# Mutational analysis of a nanobody designed against ribonuclease VapC

The target is ribonuclease VapC from an unclassified Bacteroidota organism.

Target sequence: METRRIADVFLDTGHVVALADPRDRHHAIAREWSEQGSRSQGQVVTTRAVLVEIGNILSSVKSRSFAAQYITAVERAPAFEVVPLSEKLFRRGFELFEEREDKAWGLTDCISFVAMRDRKLRDALSADGDFQQAGFNALLRS

Starting nanobody, numbered sequentially rather than by an antibody scheme: QVQLQESGGGLVQAGGSLRLSCAASGNTYDLIYIGWYRQAPGKEREFVAAILWDWLKFYADSVKGRFTISRDNAKNTVYLQMNSLKPEDTAVYYCASGAGTYWGQGTQVTVSS

A model of the two together, with the target as the first chain:
Amino acid sequence: METRRIADVFLDTGHVVALADPRDRHHAIAREWSEQGSRSQGQVVTTRAVLVEIGNILSSVKSRSFAAQYITAVERAPAFEVVPLSEKLFRRGFELFEEREDKAWGLTDCISFVAMRDRKLRDALSADGDFQQAGFNALLRS
Amino acid sequence: QVQLQESGGGLVQAGGSLRLSCAASGNTYDLIYIGWYRQAPGKEREFVAAILWDWLKFYADSVKGRFTISRDNAKNTVYLQMNSLKPEDTAVYYCASGAGTYWGQGTQVTVSS
């Protein structure tokens, strides 16, 4: 039986980078998705690898306080699920990374694609063309 | 140092409304995140809502649609508007900042049936 599902989505690093800087070309659409998500019943899924990447990219003196506090919010809000970076998940993502010699997909993205397929997610909060190449809908692209 | 002071708690009947305030002062970097938590007797403290800056909002599923978090940057105050209150909302409500480093002393909310 299908209940009305408010889109379960995957949270990618690029969404958070876009939120962090008002001058980012995807800032406005990222903000709109966050505001809609705060009112919806849907789950936002991400991985521990994505959270590590957020911390690494947003590590400057100007951005690290936001990154720390955003990660705190994600870990504490029940609408967010952080998939653990288990040995099995890592190994499967790494195998995808190795196998697709024809792609420039980063390892974090490969882990994300595996997690998304396991959860049957189609939509990602991302502007990254790699998600589209992998068959997902990158919501920040227009 | 960060200081947080909650106010606005009290006794209200089910279906009623209350507005909590968290007056904040201190290092602006530690005040990007302001969150509300609550703890009922005999239960663990649980997340209620949070705001980063004045627009990036997070809610617990149990309060979505009933509670609204907002921030007035001029007053450096975060509000929690609580509507359609239920007896299950009875708790001490705390505000917190600095990724959970700083906490207020709490304000009691009691919802009678």
């Amino acid at each position: 039986m299908e209940t009305r599902r408010i889109a379960d989505v995957f949270l990618d690093t690029g969404h958070v980078v876009a939120l962090a800087d008002p001058r980012d070309r995807h800032h406005a659409i990222a903000r709109e998705w966050s505001e809609q998500g705060s009112r919806s019943q849907g789950q936002v899924v991400t991985t521990r690898a994505v959270l590590v990447e957020i911390g690494n990219i947003l590590s400057s003196v100007k951005s690290r306080s936001f990154a720390a506090q955003y990660i705190t919010a994600v870990e504490r809000a029940p609408a967010f699920e952080v998939v653990p970076l288990s040995e099995k998940l890592f190994r499967r993502g790494f195998e995808l990374f190795e196998e697709r010699e024809d792609k420039a997909w980063g390892l974090t993205d490969c882990i994300s694609f595996v997690a998304m397929r396991d959860r049957k997610l189609r939509d990602a909060l991302s502007a990254d063309g790699d998600f589209q190449q992998a068959g997902f809908n990158a919501l920040l692209r227009s | 140092q960060v200081q947080l002071q909650e106010s606005g708690g009290g006794l209200v009947q089910a279906g009623g409304s209350l507005r909590l305030s968290c007056a904040a002062s201190g290092n602006t970097y530690d005040l990007i995140y302001i969150g509300w938590y609550r703890q009922a007797p005999g239960k663990e403290r649980e997340f209620v809502a949070a705001i980063l800056w004045d627009w990036l909002k997070f809610y617990a599923d149990s309060v979505k649609g009933r509670f609204t978090i907002s921030r007035d940057n001029a007053k450096n105050t975060v509000y929690l508007q609580m509507n359609s209150l239920k007896p299950e909302d009875t708790a001490v409500y705390y505000c917190a900042s600095g990724a959970g480093t700083y906490w207020g002393q709490g304000t009691q909310v009691t919802v009678s049936s």

All structures and binding effects described here, however plausible, are computed and have not been measured.

## 1. A99->E

The first candidate carries A99->E in CDR3, where the alanine rests against target T72. The mutation is expected to reduce affinity sharply. E99 still contacts T72, but binder Y29 loses its backbone hydrogen bond to target Q69, and binder I32 shifts from target S65 and F66 toward Q69. The longer, charged side chain may be accommodated only by displacing CDR1.

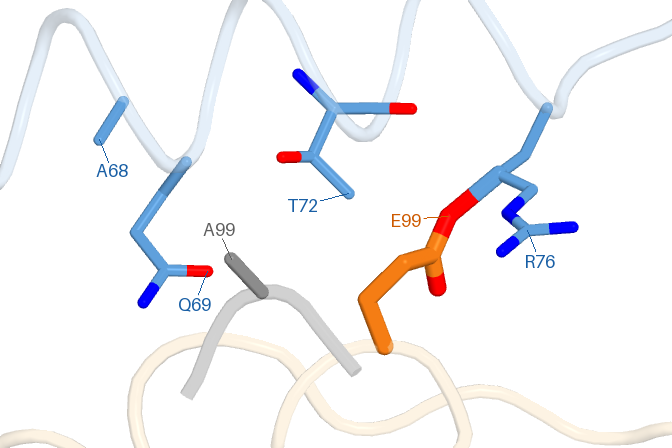
A99->E beside target Q69, T72 and R76, with the old side chain gray, the new one orange and target residues blue. The close-ups each come from a single predicted structure, whose polar contacts are dashed; the text follows the consensus of the predictions, so the two can differ.

## 2. I32->W

In CDR1, I32->W replaces a residue that lies against target S65 and F66 and forms a backbone hydrogen bond to Q69. A large reduction in affinity is expected. W32 merely leans on Q69, and neighboring binder Y33 loses its hold on target Q69 and T72. The indole is probably too bulky for this position.

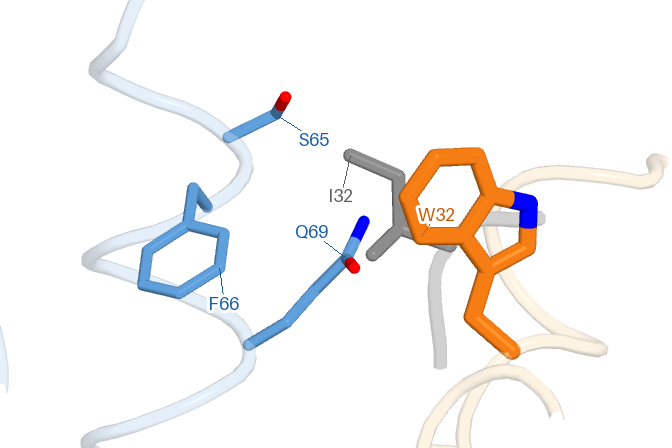
I32->W with target S65, F66 and Q69.

## 3. I32->L, L52->R and A99->P

This candidate combines I32->L, L52->R and A99->P. In the parent, I32 contacts target S65, F66 and Q69, L52 in CDR2 contacts F66, Q69 and Y70, and A99 meets T72. Together the mutations are expected to reduce affinity greatly, and no reliable binding arrangement emerges. Burying arginine against aromatic rings could be costly, but its effect cannot be separated from the others.

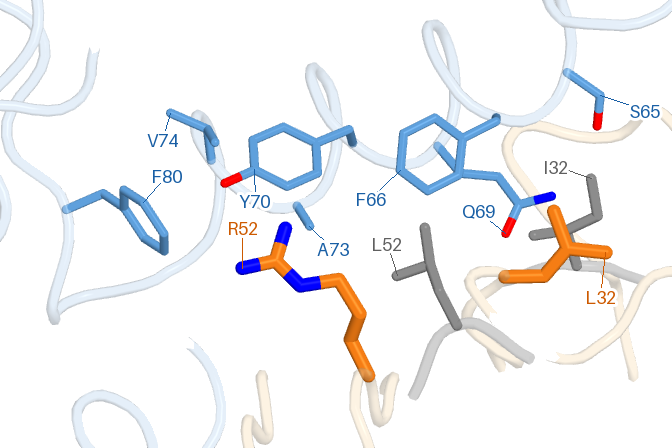
L52->R and I32->L near target S65, F66, Q69 and Y70.

## 4. I32->P, Y33->R and G98->A

I32->P and Y33->R alter both of these CDR1 backbone partners of target Q69, while G98->A changes a CDR3 residue that only grazes it. Y33 also lies against target T72 and A73. Expected affinity falls steeply, and the binder's placement becomes uncertain. Proline restricts the backbone and arginine adds charge, so several explanations are possible.

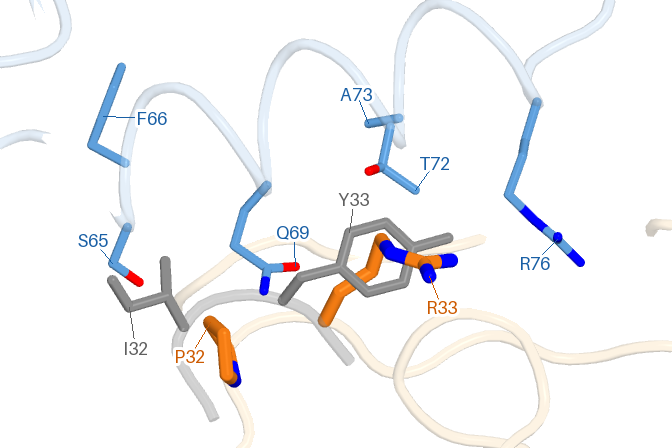
Y33->R and I32->P near target F66, Q69, T72 and R76.

## 5. Y29->H, I32->F and F58->Y

Here Y29->H and I32->F change residues that contact target S65 and Q69, and F66 in the case of I32. The accompanying F58->Y alters a CDR2 ring set against target Y70, A73, A77 and F80. The combination is expected to reduce affinity.

H29 makes no stable contact, although the binder's D30 backbone now bonds to target Q69. F32 preserves the isoleucine's contacts, whereas Y58 retains only A77 and F80, and binder L52 leaves F66 and Q69. Poorer coverage of the hydrophobic surface may be responsible, though no single mutation can be blamed.

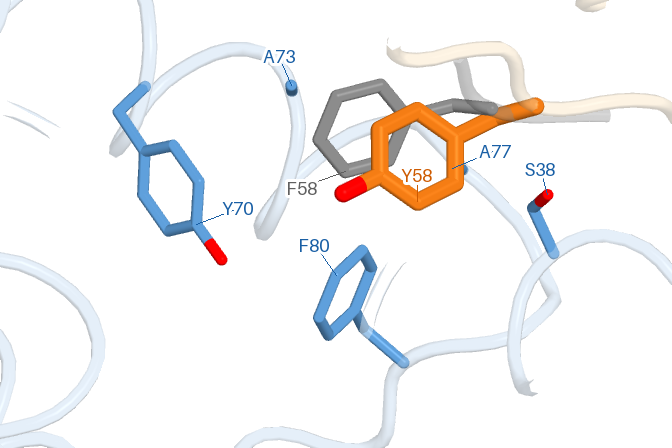
F58->Y with target Y70, A73, A77 and F80.

## 6. I32->F

I32->F is now made alone, again removing the isoleucine that meets target S65, F66 and Q69. It is expected to reduce affinity severely. F32 touches only Q69, without the hydrogen bond. Binder L52 loses target F66, and framework residues Y37 and F47 no longer lie against target R76. Since F32 kept its contacts in the previous candidate, a ring here seems to fit only in some surroundings, and poorly in the parent's.

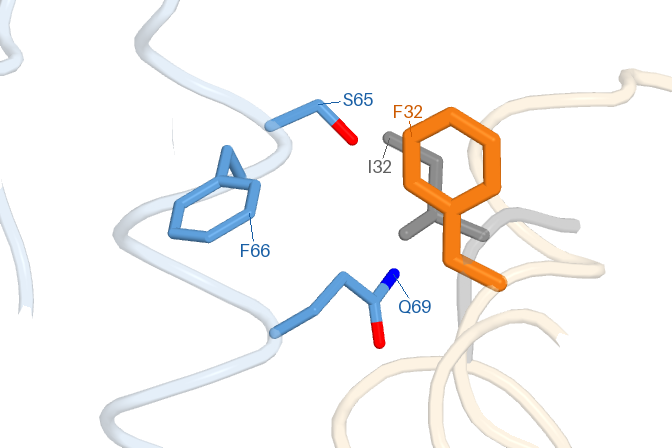
I32->F beside target S65, F66 and Q69.

## 7. Y29->D

Y29->D removes a CDR1 tyrosine that rests on target S65 and bonds through its backbone to Q69. The mutation is expected to enhance affinity, and this candidate becomes the parent. D29 has no persistent target contact, but new backbone hydrogen bonds join binder D30 to target Q69 and binder G98 to target R76. The benefit therefore seems indirect, perhaps arising from better seating of the loops.

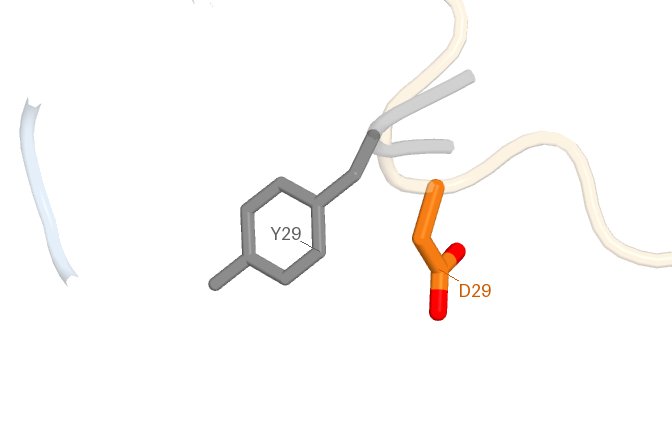
Y29->D, with the old binder laid onto the new pose and no target residue near enough to draw.

## 8. T28->P

The adjacent threonine, replaced in T28->P, has no stable contact with the target. Expected affinity is enhanced again, and the proline is carried forward. P28 also stays clear of the target. The hydrogen bond to target Q69 passes from binder D30 to D29, and that between binder G98 and target R76 disappears. These contacts do not explain the gain, although proline may stiffen CDR1 in a useful conformation.

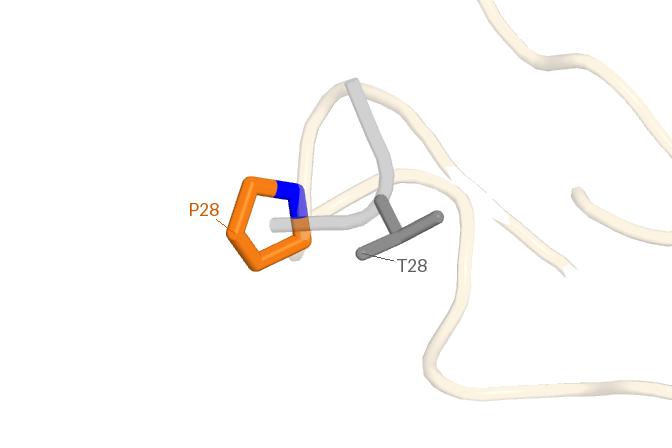
T28->P, with no target residue close enough to appear.

## 9. G100->L

G100->L adds a side chain at a CDR3 position that only brushes target R76. Affinity is expected to remain essentially unchanged, so the parent is retained. L100 lies against target T72 and R76, but binder Y37 loses its hydrogen bond and packing with R76, and binder L52 leaves target Q69. Gains and losses appear to cancel.

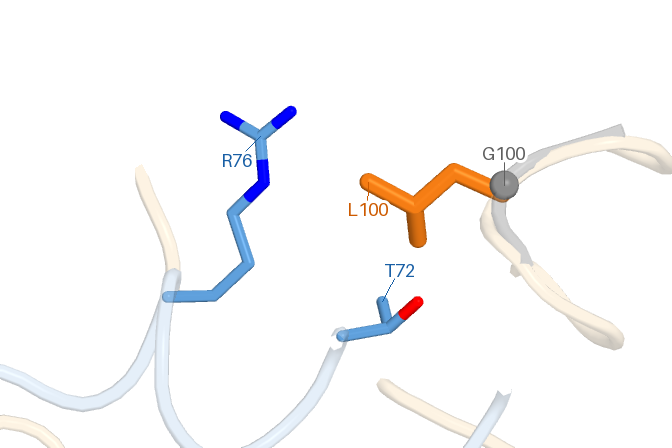
G100->L next to target T72 and R76.

## 10. Y33->R

Y33->R, now on its own, replaces the ring that covers target Q69, T72 and A73. The expected result is a large reduction in affinity. R33 keeps the backbone bond to Q69 and still meets T72, but it loses A73 and brings positive charge close to target R76. Repulsion and the loss of a flat packing surface probably both contribute.

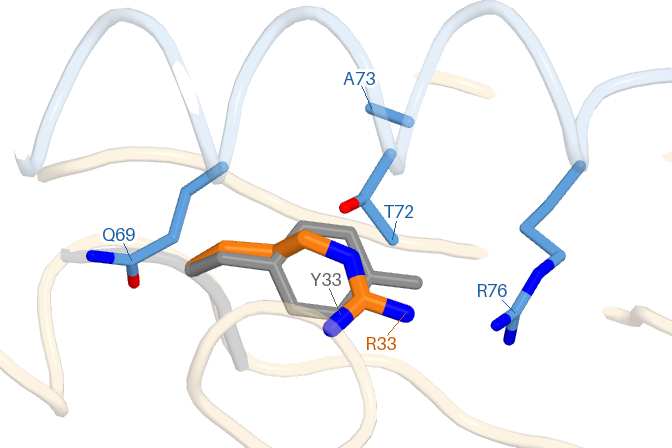
Y33->R with target Q69, T72, A73 and R76.

## 11. D29->S, L31->F and A99->S

This candidate carries D29->S, L31->F and A99->S. The D29 backbone bonds to target Q69, L31 grazes Q69, and A99 now only skims Q69, T72 and R76. Affinity is expected to drop markedly. S29 keeps the bond, F31 and S99 remain marginal, and binder I32 loses target F66. That loss may matter, but it cannot be assigned to one mutation.

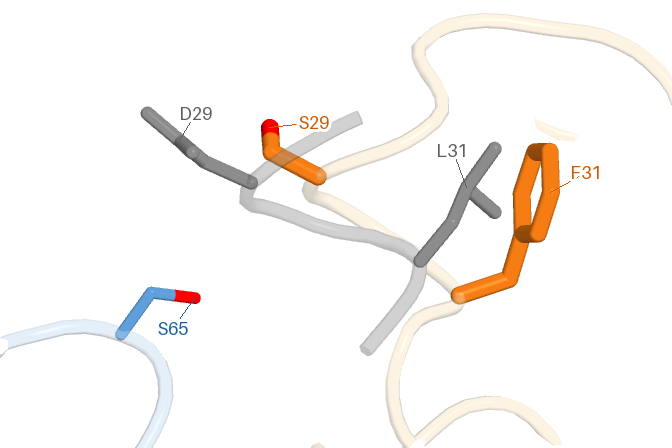
D29->S and L31->F near target S65.

## 12. Y33->K

Y33->K puts lysine in place of the tyrosine contacting target Q69, T72 and A73. This is expected to reduce affinity drastically, and no dependable model of the complex results. Taken with the arginine variant, it suggests that a flexible cation near target R76 is a poor substitute for the ring.

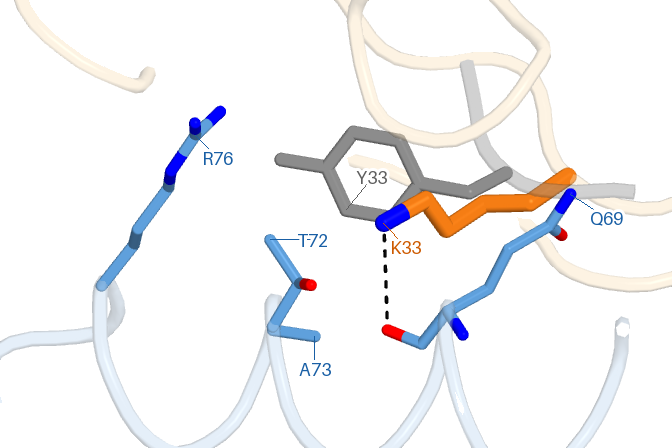
Y33->K near target Q69, T72, A73 and R76.

## 13. D29->G, L31->F and Y59->F

D29->G and L31->F are combined with Y59->F in CDR2. In the parent, D29 bonds to target Q69, while L31 lightly touches Q69 and Y59 lightly touches target S38 and P78. A steep reduction in affinity is expected. The G29 backbone bonds to target S65 instead, F59 settles against S38, and binder I32 again loses target F66. Candidate 11 also replaces D29 and introduces F31, so either change could be disturbing CDR1.

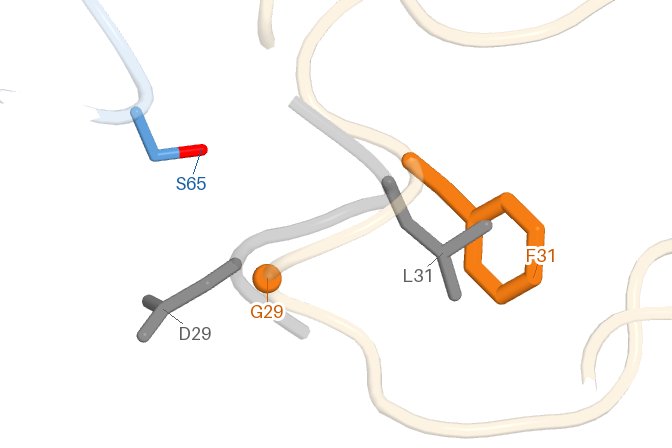
D29->G and L31->F beside target S65.

## 14. F58->L

F58->L shrinks the side chain that spans target Y70, A73, A77 and F80. The mutation is expected to reduce affinity. L58 keeps all these partners except Y70, and binder L52 loses target Q69, although binder A99 gains target A68. Leucine probably fills this hydrophobic patch less completely.

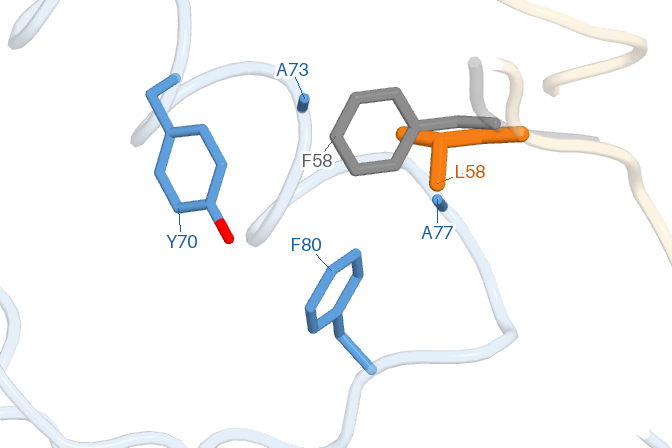
F58->L against target Y70, A73, A77 and F80.

## 15. W53->E, F58->L and G100->L

W53->E, which removes a CDR2 ring resting on target F66, is combined with F58->L at the target's Y70 and F80 patch and G100->L at the edge of R76. The set is expected to enhance affinity, and all three mutations enter the parent.

E53 scarcely reaches F66, and the leucines make the same contacts as they do individually. Binder D54, however, gains a salt bridge to target R31, and binder W55 gains target S34 and E35. These apparently outweigh the separation of binder Y37 from target R76 and of binder I32 from target S65. Neither leucine helps alone, which points to W53->E or to cooperation among the mutations, but W53->E is not examined separately.

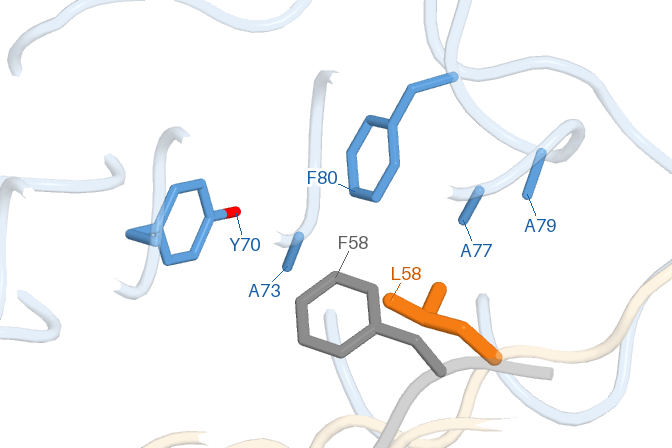
F58->L in the combined candidate, with target Y70, A73, A77 and F80.

## 16. L52->F

L52->F enlarges a residue lying against target F66 and Y70. No appreciable change in affinity is expected, and leucine stays. F52 keeps both partners and adds target Q69, while binder W55 loses its contact with F66. The site seems to accept either hydrophobic side chain, with one contact traded for another.

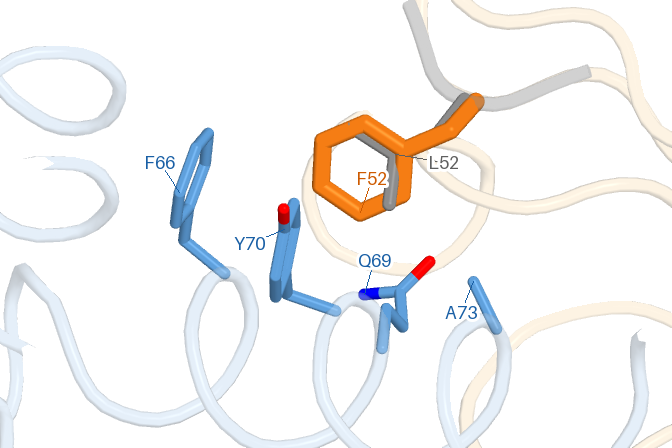
L52->F among target F66, Q69, Y70 and A73.

## 17. E53->L

E53->L replaces the glutamate at the fringe of target F66. Expected affinity is reduced. L53 hardly touches F66 either, and binder W55 loses that residue, although binder I32 regains target S65. Hydrophobicity here seems to bring little benefit, and glutamate may instead favor the CDR2 arrangement that positions W55.

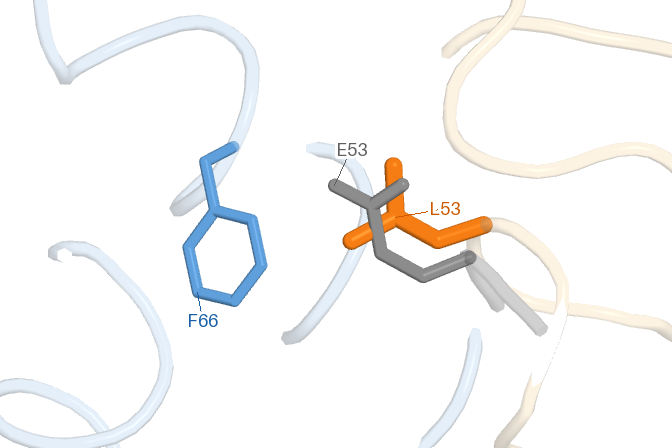
E53->L near target F66.

## 18. D30->S, L56->R and G98->R

D30->S, L56->R and G98->R change residues with only glancing contacts: D30 with target Q69, L56 with S34, S38, Y70 and F80, and G98 with Q69 and T72. The candidate is expected to reduce affinity greatly, and its position on the target is unresolved. The arginines may crowd the interface or add unfavorable charge, but their roles are not isolated.

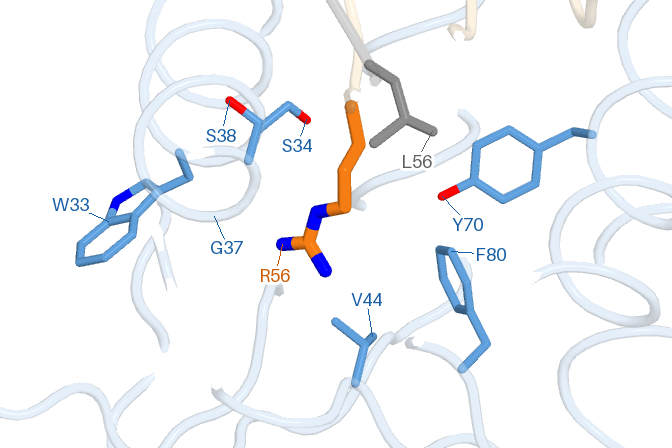
L56->R near target S34, S38, Y70 and F80.

## 19. The resulting design and the target's preferences

The best design is candidate 15, which carries T28->P, Y29->D, W53->E, F58->L and G100->L. Its interface is modelled with confidence, and its expected affinity is greatly enhanced over that of the starting nanobody.

Final sequence: QVQLQESGGGLVQAGGSLRLSCAASGNPDDLIYIGWYRQAPGKEREFVAAILEDWLKLYADSVKGRFTISRDNAKNTVYLQMNSLKPEDTAVYYCASGALTYWGQGTQVTVSS

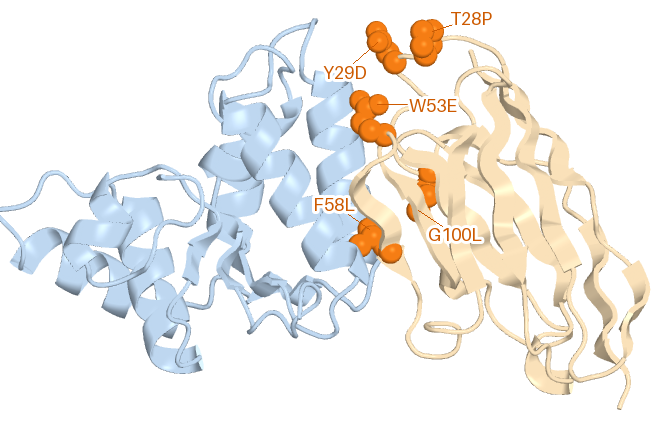
The final complex, with the target pale blue, the binder pale orange and side chains that differ from the start shown as orange spheres.

The predictions favor a binder that holds target Q69 through the backbone of D29, I32 and Y33 and covers the nearby hydrophobic surface. Position 32 is best served by the compact, branched isoleucine against target F66, and position 33 by tyrosine over target T72 and A73. Position 52 accepts leucine or phenylalanine against target F66 and Y70. Position 58 offers a hydrophobic side chain to target A73, A77 and F80, with leucine favored only alongside E53 and L100.

Around this core, binder W55 lies across target L19, R31, S34, E35 and F66, and binder D54 pairs with R31. Binder F47 and L100 meet target R76, while binder K57 and K64 form hydrogen bonds with target S38 and S40, respectively. Proline at 28, aspartate at 29 and glutamate at 53 are favored despite little side-chain contact, probably through loop shape. The predictions argue against aromatic rings at 32, positive charge at 33 and glutamate at 99, and, less conclusively, against phenylalanine at 31 and arginine at 52, 56 or 98.